A binder for this site on a lipocalin-like protein from Flavobacterium has to satisfy two kinds of chemistry at once. Nonpolar side chains, which are favorable to bury, lie among charged ones, which are costly to take out of water unless they find a partner. The site spans strands, loops and a short helical stretch, so shape matters too.

Target sequence: MKKITLNLIIILLLQSCNENKTIKYLKLNDNQTLKKGEWLSSTDSLAGISIRENKIAFFKKMVFNSEDICGFSIIDSIHKNDNSEKKIGMFLLVVKNKDTTKYKILKRSEKLLVIENKGTTETYKFWR

Starting binder, an 80-residue minibinder: QSLEEEVLDFLLSEEFIEEISGFDSFDQGLIRGKAYKEAKKIIKENPNDSDEEKEKKILSYFPKFLKKLKTNPNFEEVIQ

All structures and binding effects here are computed, not measured, and may be mistaken.

At the start, the binder's third helix places F26 and L30 against the target's F64 and I69, with polar contacts from binder residues D24, S25, D27 and R32 nearby. From the first helix, L8 and L12 rest on the target's K61 and M62. Each round makes one mutation in the best design so far and is compared with that design.

## Round 1: position 21

Changing S to E at position 21 is predicted to stabilize the complex. This binder loop residue has no lasting contact with the target as either serine or glutamate, so the contacts do not explain the gain. E21 is carried forward.

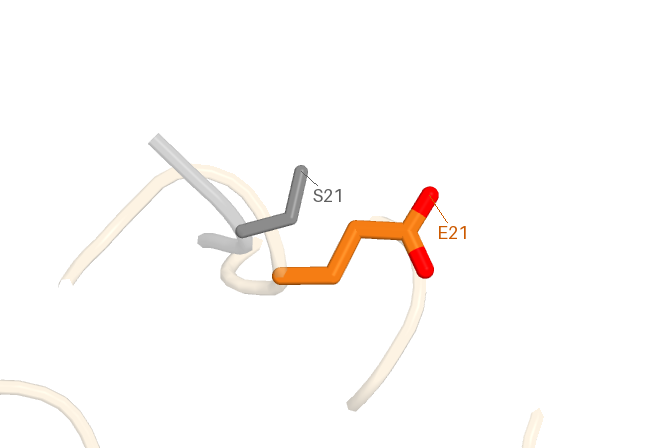
S to E at position 21, with no target residue near enough to draw; close-ups show the old side chain in gray, the new in orange and target residues in blue. Here and below, any dashes link polar atoms that lie close in one sampled model; the discussion ignores those that don't recur across predictions.

## Round 2: position 26

With F to Q at position 26, the design scores far below the best so far. The phenylalanine lies against the target's S50, I51, R52, K55, F64 and I69, and the glutamine variant has no reliable placement. A polar amide is probably a poor substitute for a broad ring covering nonpolar surface. F26 stays.

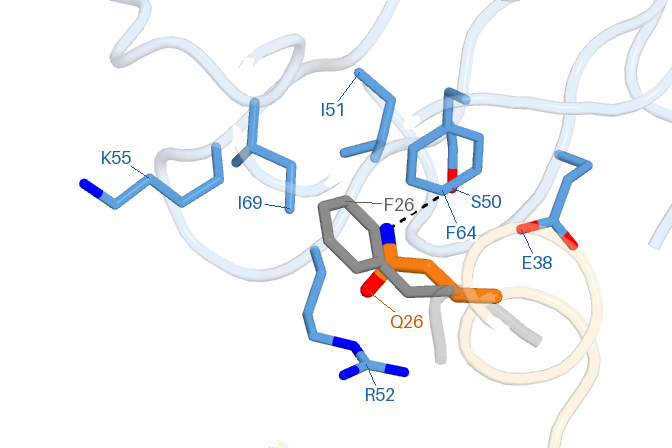
F to Q at position 26, with target residues including R52, F64 and I69.

## Round 3: position 32

R to Q at position 32 gives a much poorer predicted binder. The arginine, in the third helix, hydrogen-bonds to the backbone of the target's M62, though it also sits near the like charge of target R128. Glutamine removes that charge but yields no dependable model of the complex, suggesting that arginine's long reach to the backbone outweighs any repulsion. R32 stays.

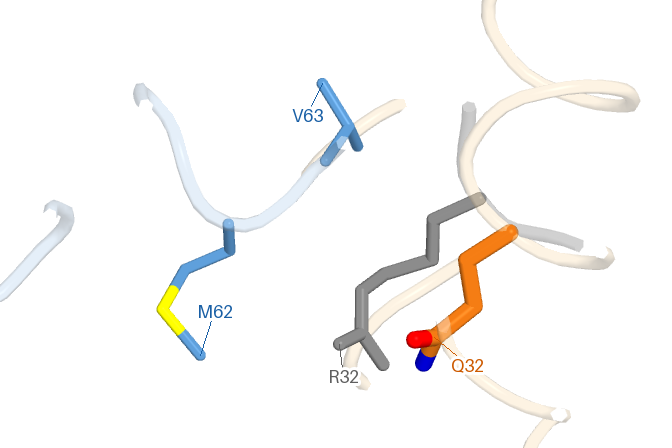
R to Q at position 32, beside target M62 and V63.

## Round 4: position 26

F to M at position 26 is predicted to destabilize the complex. Methionine keeps the ring's partners and adds the target's I56, but other contacts shift. Binder D24 and R32 gain salt bridges to target K36 and E38, while binder S25 trades its hydrogen bond to E38 for packing on target G37. Binder K37 loses its salt bridge to target E67.

A flexible nonpolar chain seems to fill this spot better than glutamine, yet less well than a rigid ring. The mutation is dropped.

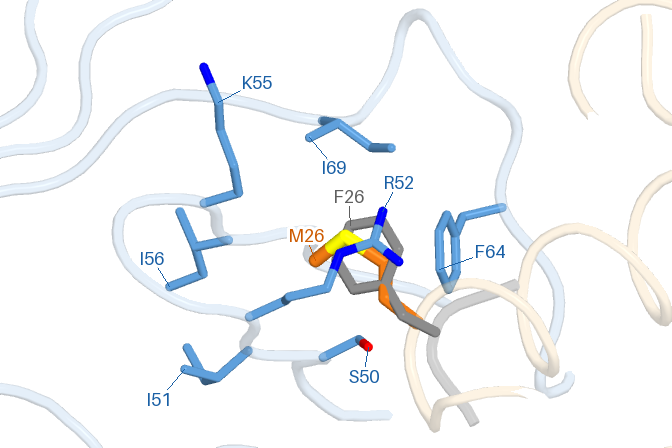
M replacing F at position 26, with target residues including I56, F64 and I69.

## Round 5: position 32

The design with R to L at position 32 scores far below the best so far. Leucine's side chain cannot donate a hydrogen bond to the backbone of target M62, and the binder's position becomes uncertain. As with glutamine, losing a long, charged donor is the likely cost, and R32 is retained.

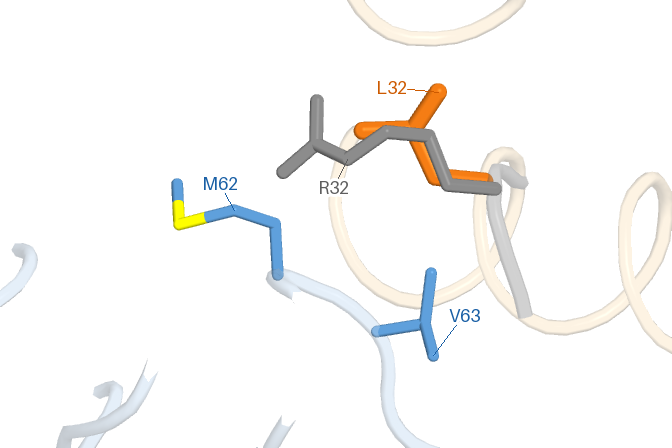
R to L at position 32, with target M62 and V63.

## Round 6: position 30

L to V at position 30 is predicted to destabilize the complex greatly. Leucine extends from the third helix onto the target's F64, N65 and I69, whereas the valine variant cannot be placed with confidence. Valine is shorter and less suited to helices, and either property could matter. L30 stays.

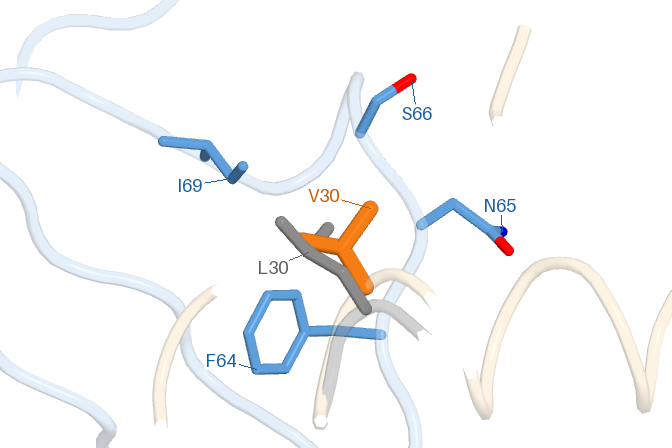
L to V at position 30, near target F64, N65 and I69.

## Round 7: position 27

A much poorer predicted binder results from D to W at position 27. The aspartate forms a salt bridge with the target's R52, and with tryptophan no convincing complex emerges. An aromatic ring can stack on arginine, but here it apparently cannot replace a compact negative charge. D27 is kept.

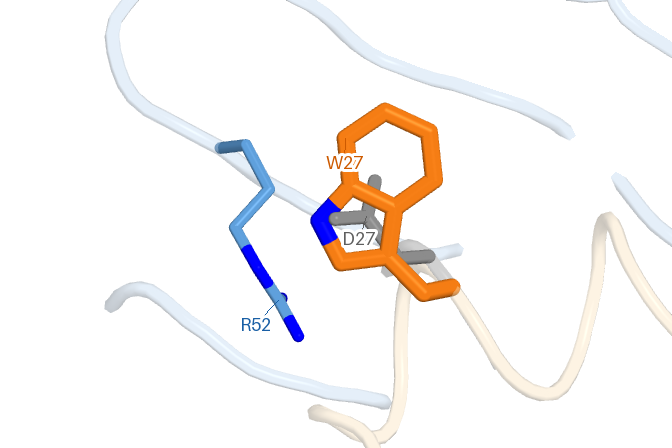
D to W at position 27, beside target R52.

## Round 8: position 30

L to M at position 30 scores far below the best design so far. Methionine still packs against the target's F64 and I69 but loses leucine's contact with N65. Since both residues are nonpolar and similar in size, leucine's branched shape may be what counts. The mutation is discarded.

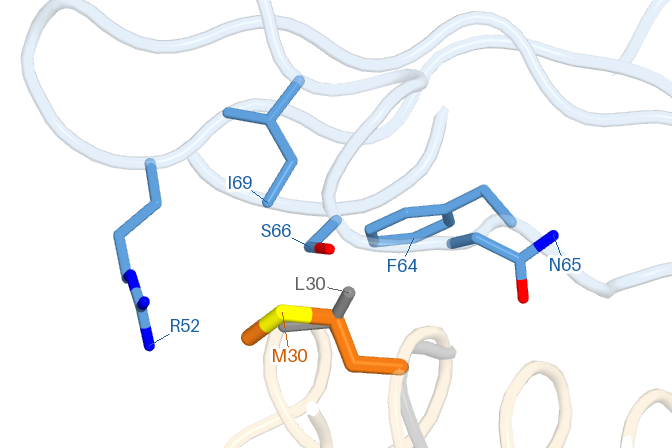
L to M at position 30, with target residues including F64, N65 and I69.

## Round 9: position 79

I to N at position 79 makes a far poorer predicted binder. The isoleucine, in the fifth helix, only grazes the target's S66, yet the asparagine variant has no trustworthy placement. So light a contact does not explain the loss, though isoleucine might support the binder's own fold. I79 stays.

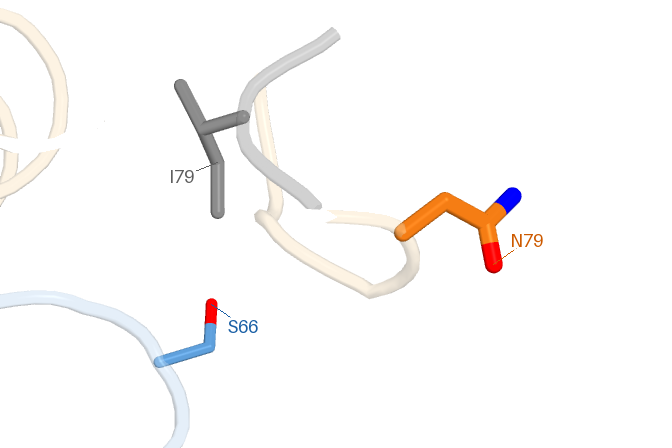
I to N at position 79 near target S66, with the variant laid onto the earlier design's pose.

## Round 10: position 30

Mutating L to F at position 30 is predicted to destabilize the complex severely. Leucine's packing on target F64, N65 and I69 gives way to an uncertain arrangement. With smaller, unbranched and now larger replacements all faring badly, this spot appears to need a close match in shape. L30 remains.

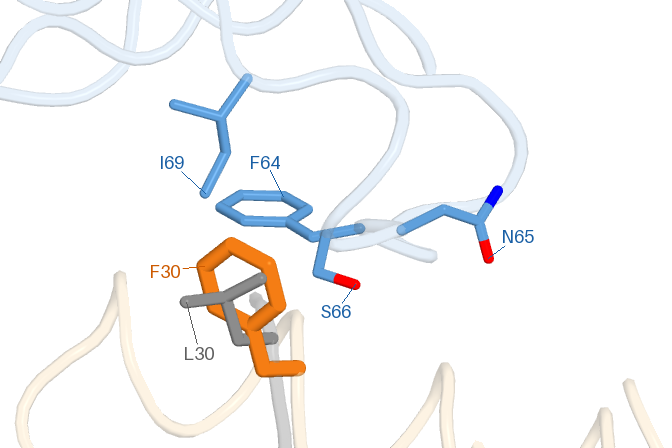
L to F at position 30, beside target F64, N65 and I69.

## Round 11: position 33

With G to Q at position 33, the score falls far below that of the best design so far. This third-helix glycine lightly brushes the target's V63, F64 and N65, and the glutamine variant lacks a reliable pose. Having no side chain may be what lets the helix approach this loop so closely. G33 stays.

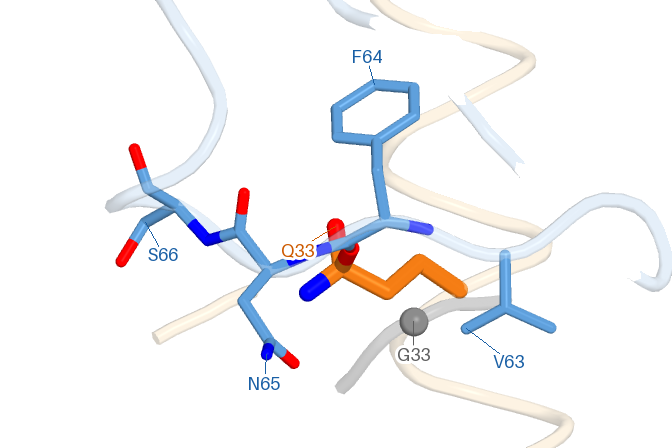
G to Q at position 33, with target V63, F64, N65 and S66.

## Round 12: position 80

Q to F at position 80 yields a much poorer predicted binder. The terminal glutamine hardly meets the target's S66, while phenylalanine packs against it. The added contact does not account for the loss, although a small polar serine presumably offers a large ring little nonpolar surface to bury. Q80 is retained.

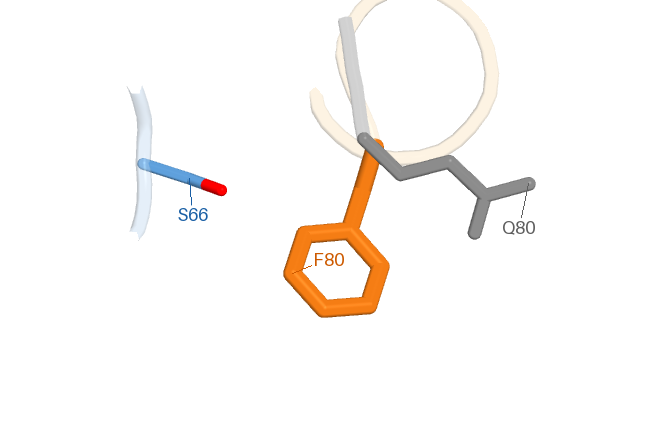
Q to F at position 80, next to target S66.

## Round 13: position 24

D to Y at position 24 is predicted to destabilize the complex sharply. From the loop before the third helix, the aspartate makes a salt bridge to the target's R52. Tyrosine cannot supply that charge, and the modelled complex becomes unreliable. Together with round 7, this suggests that R52 favors acids at both positions. D24 stays.

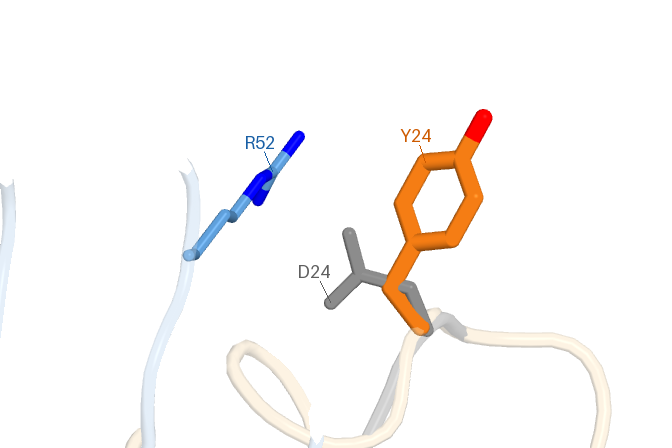
D to Y at position 24, beside target R52.

## Round 14: position 28

Q to E at position 28 scores above the best design so far. The glutamine, in the third helix, makes only glancing contact with the target's R128, whereas glutamate forms a salt bridge with it. The two side chains are almost the same shape, so the added charge probably explains the gain. E28 joins E21.

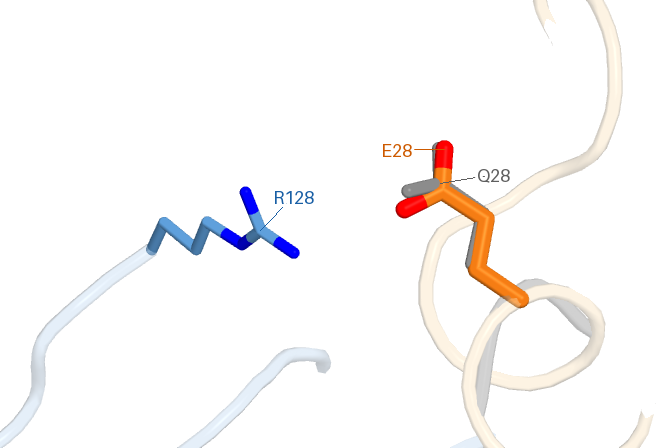
Q to E at position 28, with target R128.

## Round 15: position 25

The variant with S to G at position 25 is a far poorer predicted binder. Serine hydrogen-bonds to the target's E38, and with glycine the binder has no well-defined placement. The mutation removes a hydroxyl and may also loosen the start of the third helix, effects this round cannot separate. S25 is kept.

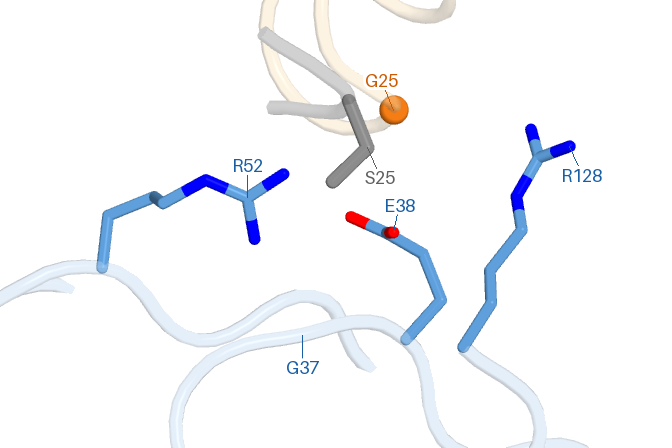
S to G at position 25, with target G37, E38, R52 and R128.

## Round 16: position 49

D to L at position 49 scores about level with the best design so far. Neither residue makes persistent contact with the target from this binder loop, which may be why so large a chemical change matters so little. D49 stays.

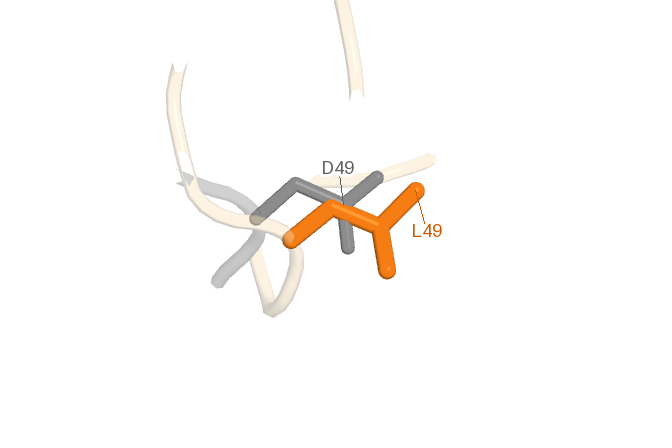
D to L at position 49, with no target residue close enough to show.

## Round 17: position 12

L to I at position 12 is predicted to destabilize the complex. In the best design so far, this first-helix leucine packs on the target's L46 and M62, and isoleucine keeps the same partners. The contacts leave the loss unexplained, but branching closer to the backbone could subtly worsen the fit. L12 is retained.

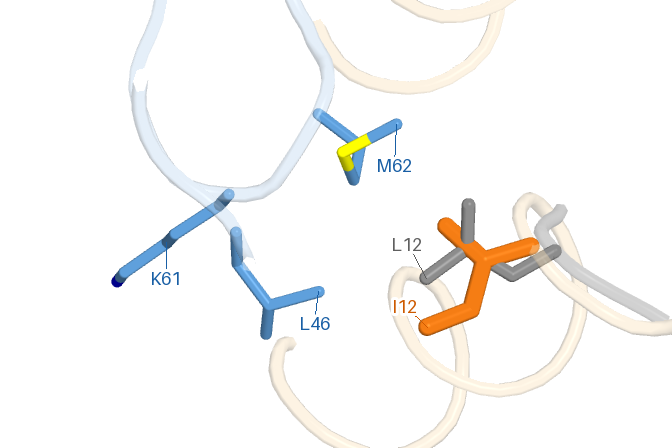
L to I at position 12, near target L46, K61 and M62.

## Round 18: position 12

For L to F at position 12, the score lands far below the best so far. Leucine's contacts with target L46 and M62 are replaced by a pose too uncertain to interpret. The space seems to suit leucine's shape, tolerating its isomer better than a bulky ring. L12 stays.

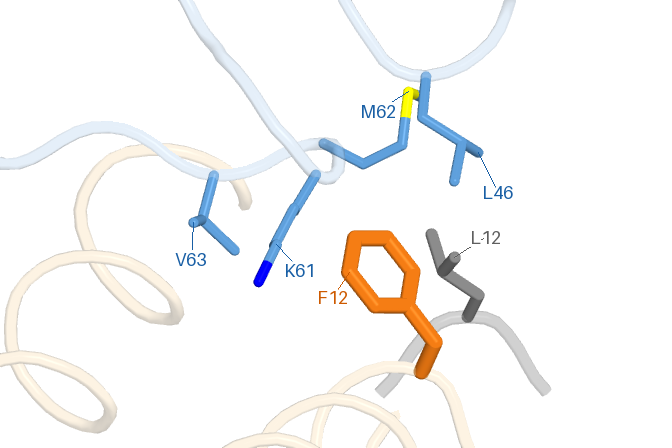
L to F at position 12, with target L46, K61, M62 and V63.

## Round 19: position 29

G to L at position 29 gives a better predicted binder. The glycine only skims the target's M62, V63 and F64, while leucine packs on E38, F59, M62 and F64. It probably fills a largely nonpolar gap, and it is also a better helix former. Elsewhere, binder F26 loses contact with target I51, and binder R32 no longer sits near the like charge of target R128. L29 is carried forward.

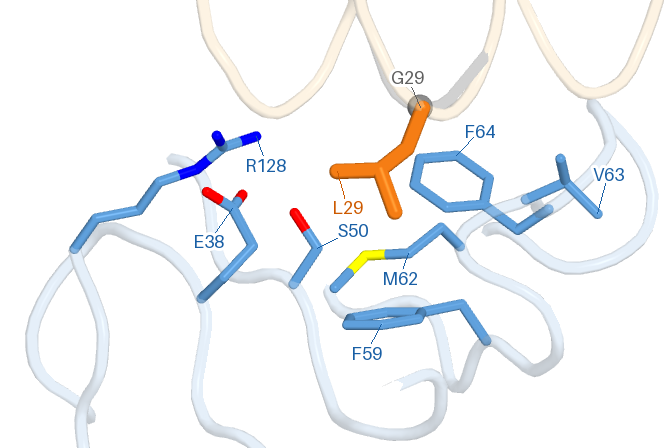
G to L at position 29, with target residues including E38, F59, M62 and F64.

## The resulting design

The best design overall combines S to E at position 21, Q to E at position 28 and G to L at position 29. It scores far above the starting binder, and its interface is predicted with confidence.

Final sequence: QSLEEEVLDFLLSEEFIEEIEGFDSFDELLIRGKAYKEAKKIIKENPNDSDEEKEKKILSYFPKFLKKLKTNPNFEEVIQ

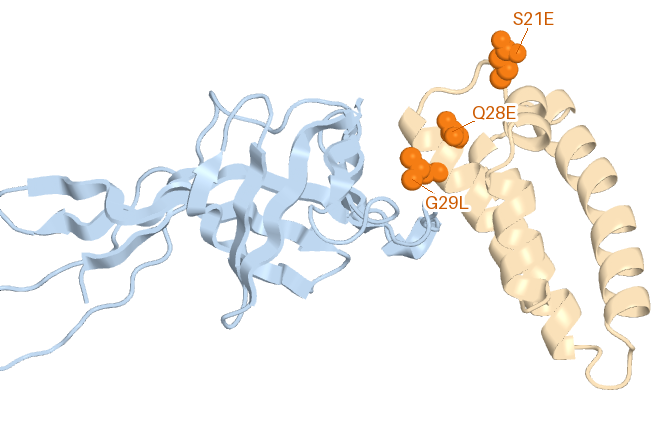
The whole final complex, with the target in pale blue, the binder in pale orange and the side chains that differ from the start as orange spheres.

## What this target wants

The predictions favor an interface carried by the binder's third helix, with an aromatic ring at position 26 and leucines at 29 and 30 gathered around the target's F64. Leucine is also preferred at position 12, against target M62, while binder L8 rests on target K61 and was never varied.

Around this core, they favor matched polar partners: acids at binder positions 24 and 27 for target R52, glutamate at 28 for R128, serine at 25 for E38, and arginine at 32 for the M62 backbone. Binder K37 pairs with target E67, although no round tests it. Glutamate at 21 and isoleucine at 79 are favored for reasons the contacts leave open; in the final model, it is the backbone of binder I79 that hydrogen-bonds to target S66.

The predictions argue against trading the acids for aromatic rings, reshaping the leucines at 12 and 30, or placing a ring at 80. Glycines need judging individually, since position 29 welcomes leucine while position 33 seems to lack room for glutamine. At the interface, the predicted gains come from filling an apparent gap and pairing a nearby charge while keeping the existing anchors.